An antibody Fv against a Paenimyroides lipocalin-like protein

The starting design was an antibody Fv that sat across the loops and neighbouring strands of its target, a lipocalin-like domain-containing protein from Paenimyroides.

Target: MKKLLLLFAFISLISCTSEENFKRADISGEWKMTAYLGFVPELPQIEKGSVVWNIGATNISMTNNSEHAYVSQEGTFSYLWLNAETILINYPDFPGYYKVNLLDGKLRLTRTVQPGTPEVSDQPVLEFEK

Starting design: VH: QVQLVQSGAEVKKPGSSVKVSCKASGYGVLTYYLHWVRQAPGQGLEWMGWILMVFGTAQYNEKFKGRVTITADKSTSTAYMELSSLRSEDTAVYYCARWGDNFLYWGQGTTVTVSS VL: DIQMTQSPSSLSASVGDRVTITCKASQNIKNGLAWYQQKPGKAPKSLISSANTLASGVPSRFSGSGSGTDFTLTISSLQPEDFATYFCQQYRTGVWTFGQGTKVEIK

In silico complex, binder last:
Amino acid sequence: MKKLLLLFAFISLISCTSEENFKRADISGEWKMTAYLGFVPELPQIEKGSVVWNIGATNISMTNNSEHAYVSQEGTFSYLWLNAETILINYPDFPGYYKVNLLDGKLRLTRTVQPGTPEVSDQPVLEFEK
Amino acid sequence: QVQLVQSGAEVKKPGSSVKVSCKASGYGVLTYYLHWVRQAPGQGLEWMGWILMVFGTAQYNEKFKGRVTITADKSTSTAYMELSSLRSEDTAVYYCARWGDNFLYWGQGTTVTVSS
Amino acid sequence: DIQMTQSPSSLSASVGDRVTITCKASQNIKNGLAWYQQKPGKAPKSLISSANTLASGVPSRFSGSGSGTDFTLTISSLQPEDFATYFCQQYRTGVWTFGQGTKVEIK
Repeated sequence: MKKLLLLFAFISLISCTSEENFKRADISGEWKMTAYLGFVPELPQIEKGSVVWNIGATNISMTNNSEHAYVSQEGTFSYLWLNAETILINYPDFPGYYKVNLLDGKLRLTRTVQPGTPEVSDQPVLEFEK
Repeated sequence: QVQLVQSGAEVKKPGSSVKVSCKASGYGVLTYYLHWVRQAPGQGLEWMGWILMVFGTAQYNEKFKGRVTITADKSTSTAYMELSSLRSEDTAVYYCARWGDNFLYWGQGTTVTVSS
Repeated sequence: DIQMTQSPSSLSASVGDRVTITCKASQNIKNGLAWYQQKPGKAPKSLISSANTLASGVPSRFSGSGSGTDFTLTISSLQPEDFATYFCQQYRTGVWTFGQGTKVEIK
């Protein structure tokens, strides 16, 4: 009976949250940028702790005290998951889609085009650790 | 099955406003960019702006600064483009468009005629 | 904003001719360029994305080339149904810009 109740409760939760019918990595917490791999003349050196993203359930708070304004916005922006591997961040000027890779406590966000949009080369990759 | 269905043709006087609707259906309707593009008779395509309905975030072509407002009603998956202080050179077909399956889906177009 | 300069503005050609249309971006857009065909009274139709990727169902006589700032649409052997206006578009940024168009007329 307990096994059956857990199964029904799990199914009920999935049914009630149709937008969340996929598994997603737990990216919550304070993340310190370690690399920005973008289309720039020289790859920036980022002192650990100078660029910090605090990822909550629905918002990301971004601090950029680095020498490179282009590596991160400043402020708090809402975000959501599109699917099991892609988030959408609501930047006021140009909301951004990112593929999420979380491996061994290291977070990689690859900026991508909107799913189903023709690919554009040289999109930035952001790397973080806690 | 992405579909974009626009409101009907409008005739307007100079100095007035027009509000064109675009009802979207299909996958990603709220989380994909919806763009507005216009085409004056015998002319090229001119991008007006985009909206991301899920956030209500919009951006505009600076040429229309202060005259264009793009909004959405998430509950009906409908975007609206309002162009104010109309001039004769605003006479055009107005399209909504979005990416999907590596190409643009286009609305059927809404003809707006501005004449005295 | 990234300006797209398209040339020529019009051309006349015969069935079977090779047609070349060029598009120049004011800034490096990498491969973020699309080509469209438009016939009178209709919305534009996608031909090419990512500078050189042919859209599904588009005849192989259409091809695209280029990267960065200089792009070319080629129709290797013009057919009667290719009489139309052709537009390039950059989408590297969220601010779309289009070329002015090239009208292809049959002699």

Numbering runs sequentially along each chain and follows no antibody scheme. CDR-H1 and CDR-H2 covered a largely hydrophobic patch formed by target Leu80, Leu88, Pro95 and Tyr97. CDR-H3 and the VL loops, with help from CDR-H1, lined the target loop from Gln114 to Asp122. All structures and binding effects here were computed, not measured, and may be mistaken. Each step mutated the best design so far, called the parent.

1. Judged against the parent, VH Y33F with VH L52I improved predicted binding. VH residue 33 lost its hydrogen bond to the backbone of target Pro95, but kept its packing on Pro95 and Tyr97 and its backbone bond to Gln114, and also reached Phe94. VH Ile52 touched target Leu88 and Pro95, as the leucine had. A plain phenyl ring may suit these nonpolar neighbours, though neither mutation was tested alone. Both were carried forward.

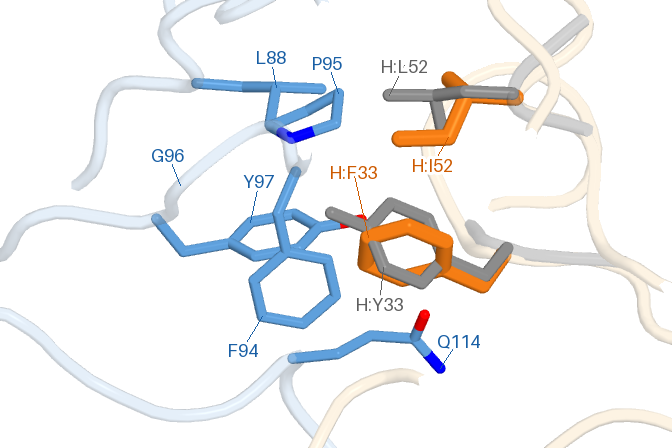
VH Y33F and L52I near target Leu88, Phe94, Pro95 and Tyr97, with old side chains gray, new ones orange and target residues blue. Each close-up shows one of several predicted models, with close polar atoms joined by dashes; the text counts only contacts that most of the models share.

2. The variant with VH F55L and VH G100S was predicted to be strongly affinity-lowering. VH Phe55 had rested on target Leu80, Leu88 and Asn90, while VH Gly100 had only grazed target Gly116. The variant could not be placed reliably, so its contacts were unknown. Leucine may cover the strand surface less well than a ring, but the serine could also have contributed. The parent was kept.

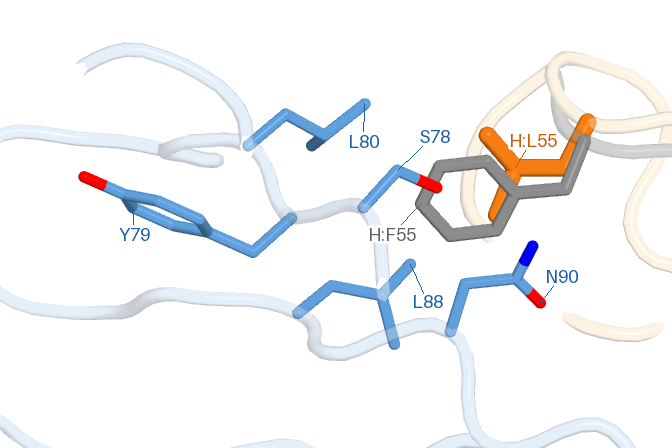
VH F55L, with the variant laid onto the parent's pose, beside target Leu80, Leu88 and Asn90.

3. Introducing VH Y27V gave an improvement in modelled binding. Neither residue at this CDR-H1 position made lasting contact with the target. Elsewhere, VH Thr31 gained packing on target Leu82 and VH Phe55 on target Ser78, while VH Tyr32 lost its hydrogen bond to the backbone of target Pro115. The benefit was presumably indirect, perhaps through the way the loop settled. This variant became the parent.

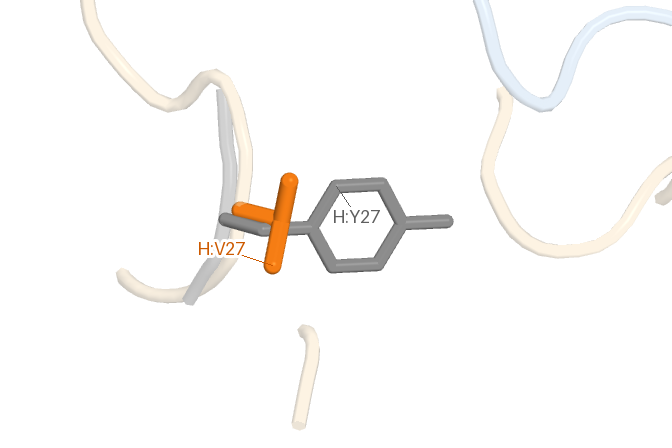
VH Y27V, with no target residue near enough to draw.

4. Compared with the parent, VH N102I diminished predicted binding. This CDR-H3 residue kept its main-chain hydrogen bond with target Gly116 but no longer packed against Pro118. Branched isoleucine apparently fitted beside the proline less well than asparagine, despite being more hydrophobic. The mutation was dropped.

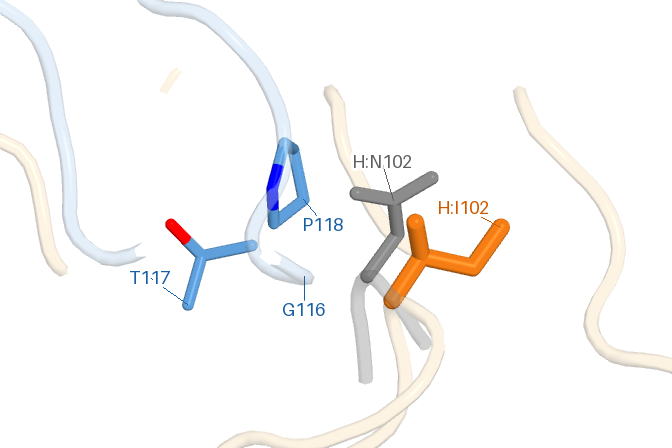
VH N102I beside target Gly116, Thr117 and Pro118.

5. The pair VH T57L and VL Y91I was computed to be strongly affinity-lowering. VH Thr57 had hydrogen-bonded to target Asn90 and touched Pro92, whereas leucine, which has no hydroxyl, lay against Phe94 and Pro95. VL Ile91 kept the tyrosine's contact with target Pro118 but lost Val120. Among other shifts, VH Ile52 left target Leu88. The new nonpolar contacts seemingly did not make up for these losses, and neither mutation was kept.

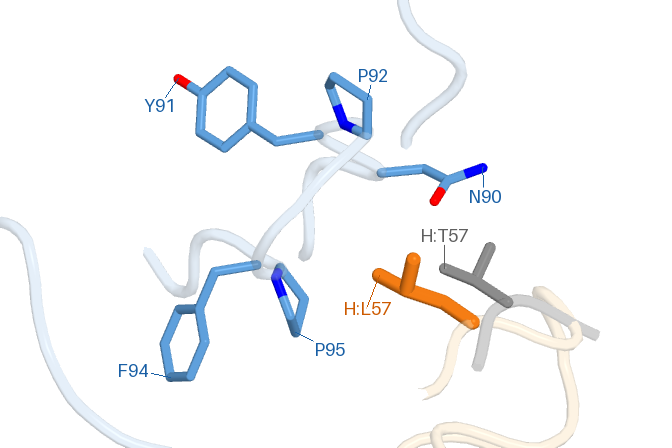
VH T57L beside target Asn90, Pro92, Phe94 and Pro95.

6. Introducing VL V95Y produced no real shift in predicted binding. Neither valine nor tyrosine at this CDR-L3 position engaged the target steadily, so the larger ring seemed to add nothing. VH Phe55 lost contact with target Ser78 at no evident cost. The parent stayed.

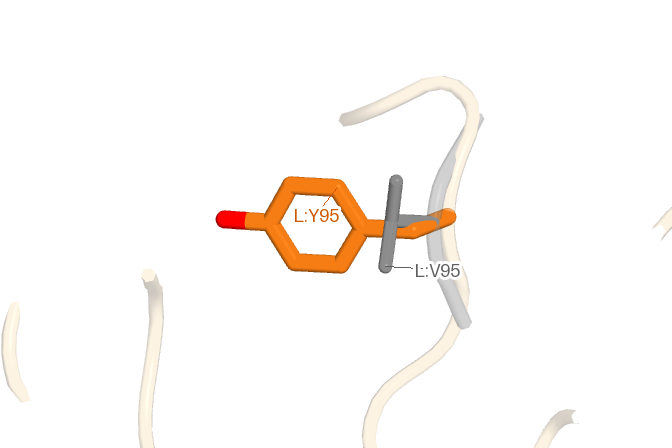
VL V95Y, with no target residue within drawing range.

7. Against the parent, VH F55I with VH T57M greatly diminished modelled binding. VH Phe55 had spread across target Ser78, Tyr79, Leu80, Leu88 and Asn90, and VH Thr57 had bonded to that same asparagine. No dependable pose emerged for the variant. Removing both a broad ring and a small hydrogen-bonding side chain plausibly undermined CDR-H2, and the pair was discarded.

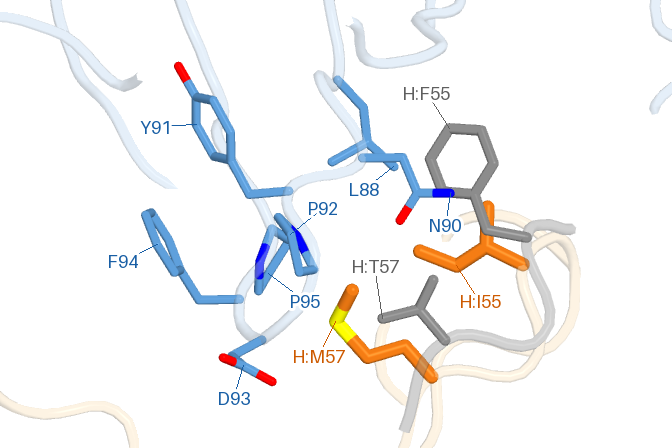
VH F55I and T57M near target Leu88, Asn90, Pro92 and Pro95.

8. The variant with VH T31S and VL K30T was predicted to lower affinity sharply. VH Ser31 kept the backbone bond to target Tyr97 but, lacking threonine's methyl group, lost Leu82. VL Thr30 still touched target Asp122 but could not form lysine's salt bridge, and VL Arg92 lost its bridge to that aspartate too. Either the reduced packing or the lost charge pairing could explain the decline. Neither mutation was retained.

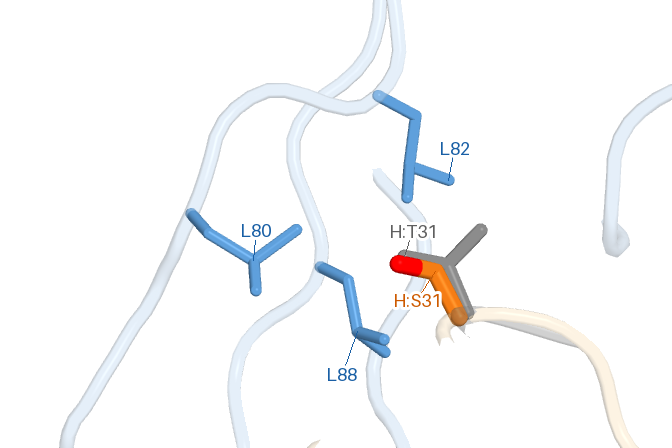
VH T31S beside target Leu80, Leu82 and Leu88.

9. Introducing VH F33E with VL Y91F brought a large decline in predicted binding. VH Glu33 hydrogen-bonded to target Tyr97 and touched Gln114, but gave up the ring's packing on Phe94, Pro95 and Tyr97. VL Phe91 held target Pro118 and lost Val120, and VH Thr31 lost its backbone bond to target Tyr97. A charge in the hydrophobic patch was a likely cost, although it was not tested separately. The parent was unchanged.

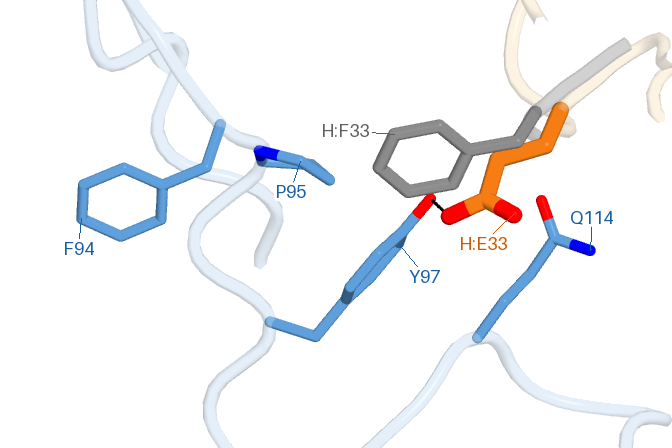
VH F33E among target Phe94, Pro95, Tyr97 and Gln114.

10. Relative to the parent, VH T57Y with VL Y91S left computed binding far weaker. VH Thr57 had contacted target Asn90 and Pro92, and VL Tyr91 had covered target Pro118 and Val120. The new pose was too uncertain to interpret. Tyrosine may have been too bulky at the first site, or serine too small at the second. Both were dropped.

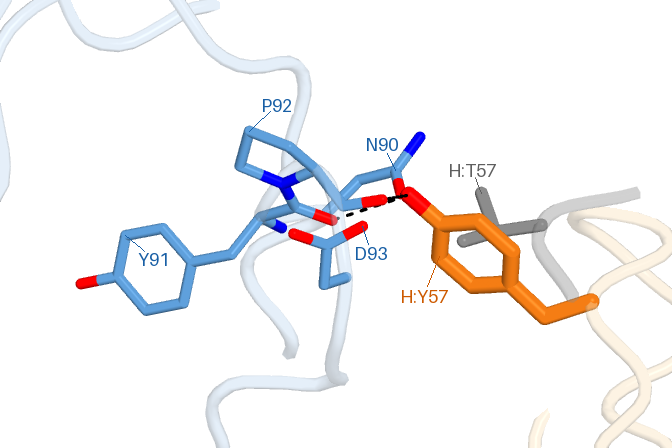
VH T57Y beside target Asn90, Tyr91, Pro92 and Asp93.

11. The variant with VH Y32E and VL N31E was predicted to be affinity-enhancing. VH Glu32 stayed against target Gln114 but lost the tyrosine's contact with Pro115. In the parent, VL Asn31 had only brushed target Glu119, Val120 and Ser121, whereas the longer glutamate hydrogen-bonded to the Ser121 backbone. That bond may have outweighed the packing lost, including VL Ser49 on target Pro118 and VL Tyr91 on target Val120, but this step did not separate the mutations. Both passed into the new parent.

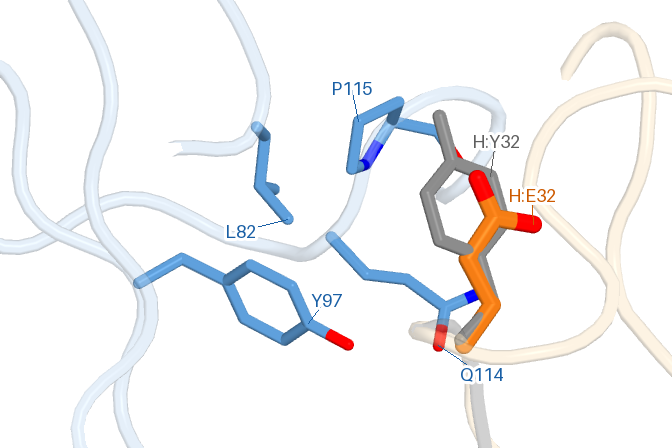
VH Y32E near target Leu82, Tyr97, Gln114 and Pro115.

12. Introducing VL R92Y left modelled binding about where it was. Tyrosine kept the arginine's packing on target Val120 and gave up its salt bridge to Asp122. This suggested that the bridge was worth little, or that the ring compensated for it. The arginine was retained.

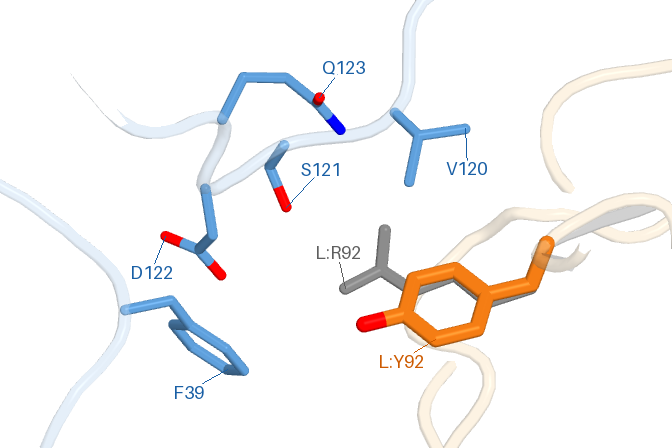
VL R92Y beside target Phe39, Val120, Ser121 and Asp122.

13. Judged against the parent, VH G100Y made essentially no change to predicted binding. Like glycine, the tyrosine only skimmed target Gly116. VH Glu32 gained a hydrogen bond to target Gln114 and packing on Pro115, and VH Asp101 gained a main-chain bond with target Gly116. These additions brought no evident benefit, and the mutation was not adopted.

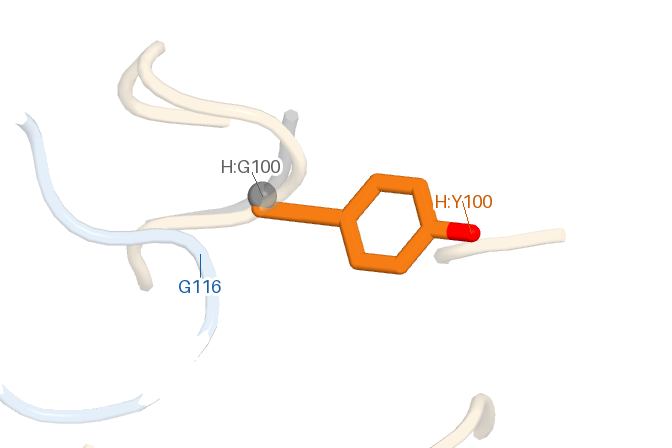
VH G100Y beside target Gly116.

14. The pair VH E32Y and VL K30G was computed to be strongly affinity-lowering. The restored VH Tyr32 touched target Pro115 as well as Gln114. VL Lys30 had lightly touched target Phe39, Ser121 and Asp122, and glycine made no stable contact. These small changes did not explain so large a drop. Glycine may have loosened CDR-L1, or the VH glutamate may have mattered. The parent stood.

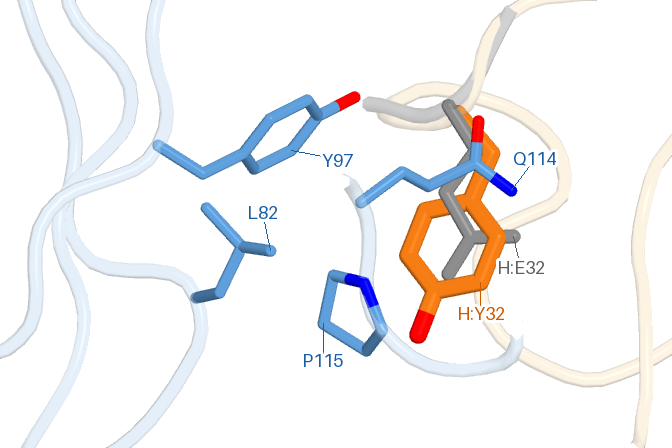
VH E32Y, with the parent laid onto the variant's pose, near target Tyr97, Gln114 and Pro115.

15. Introducing VL E31N with VL G94D led to a steep decline in predicted binding. VL Asn31 lost the hydrogen bond to the target Ser121 backbone, although VL Ser49 and VL Tyr91 regained their earlier packing. VL Asp94 lay at the edge of target Phe94 and Pro95, where glycine had just reached Phe94. Both the missing bond and a charge beside nonpolar residues could have hurt. The pair was set aside.

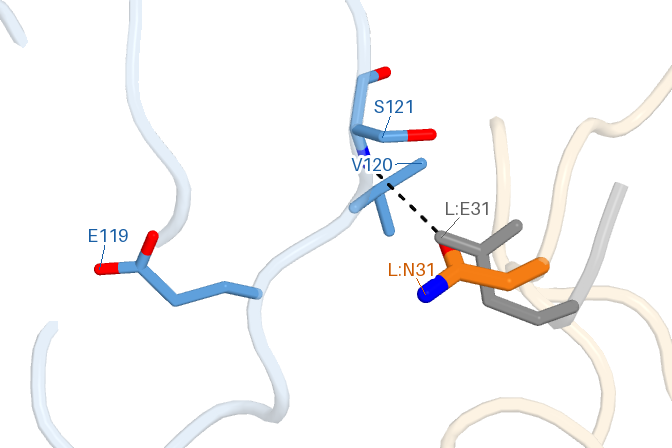
VL E31N beside target Glu119, Val120 and Ser121.

16. Compared with the parent, VH G100Y with VL G94D diminished modelled binding. The two positions remained only marginally in contact with target Gly116 and Phe94, respectively. VH Glu32 gained contacts, but VH Phe33, Trp50 and Thr57 lost packing on target Phe94, Asp93 and Pro92, in that order. Since VH G100Y alone had been neutral, the aspartate was the likelier cause. The larger drop in step 15 then suggested that VL Glu31 also mattered. Neither mutation was kept.

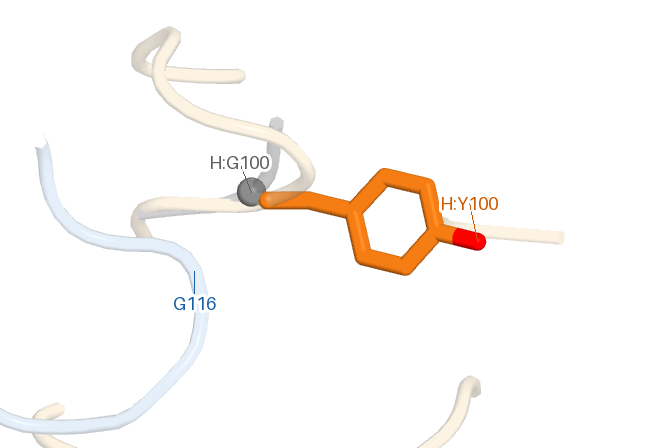
VH G100Y in the double mutant, next to target Gly116.

The best design overall came from step 11. It carried VH Y27V, Y32E, Y33F and L52I with VL N31E, had a confidently modelled interface, and was predicted to bind far better than the start.

Final design: VH: QVQLVQSGAEVKKPGSSVKVSCKASGVGVLTEFLHWVRQAPGQGLEWMGWIIMVFGTAQYNEKFKGRVTITADKSTSTAYMELSSLRSEDTAVYYCARWGDNFLYWGQGTTVTVSS VL: DIQMTQSPSSLSASVGDRVTITCKASQNIKEGLAWYQQKPGKAPKSLISSANTLASGVPSRFSGSGSGTDFTLTISSLQPEDFATYFCQQYRTGVWTFGQGTKVEIK

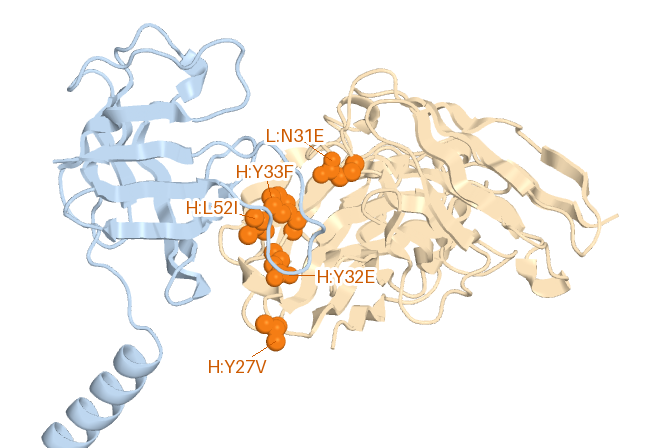
The final complex, with the target pale blue, the binder pale orange and side chains that differ from the start as orange spheres.

On the target's hydrophobic patch, the predictions favored aromatic and other nonpolar side chains: VH Phe33 against target Phe94, Pro95 and Tyr97, and VH Phe55 against target Leu80 and Leu88, supported by VH Trp50 and Ile52. At its margins they favored threonines, with VH Thr31 on target Leu82 and VH Thr57 bonding to target Asn90. Along the neighbouring loop, they favored VH Asn102 at target Gly116 and Pro118, VL Tyr91 on that proline, and VL Glu31 reaching the target Ser121 backbone, in combination with VH Glu32. Away from the interface, valine was preferred to tyrosine at VH position 27.

Tyrosine was tolerated without gain at VH position 100 and VL positions 92 and 95. The predictions argued against isoleucine at VH position 102 and probably aspartate at VL position 94. On the weaker evidence of paired mutations, they also argued against an acid at VH position 33, smaller aliphatic residues in place of VH Phe55, larger residues in place of VH Thr57, and replacing VL Lys30 or VL Tyr91.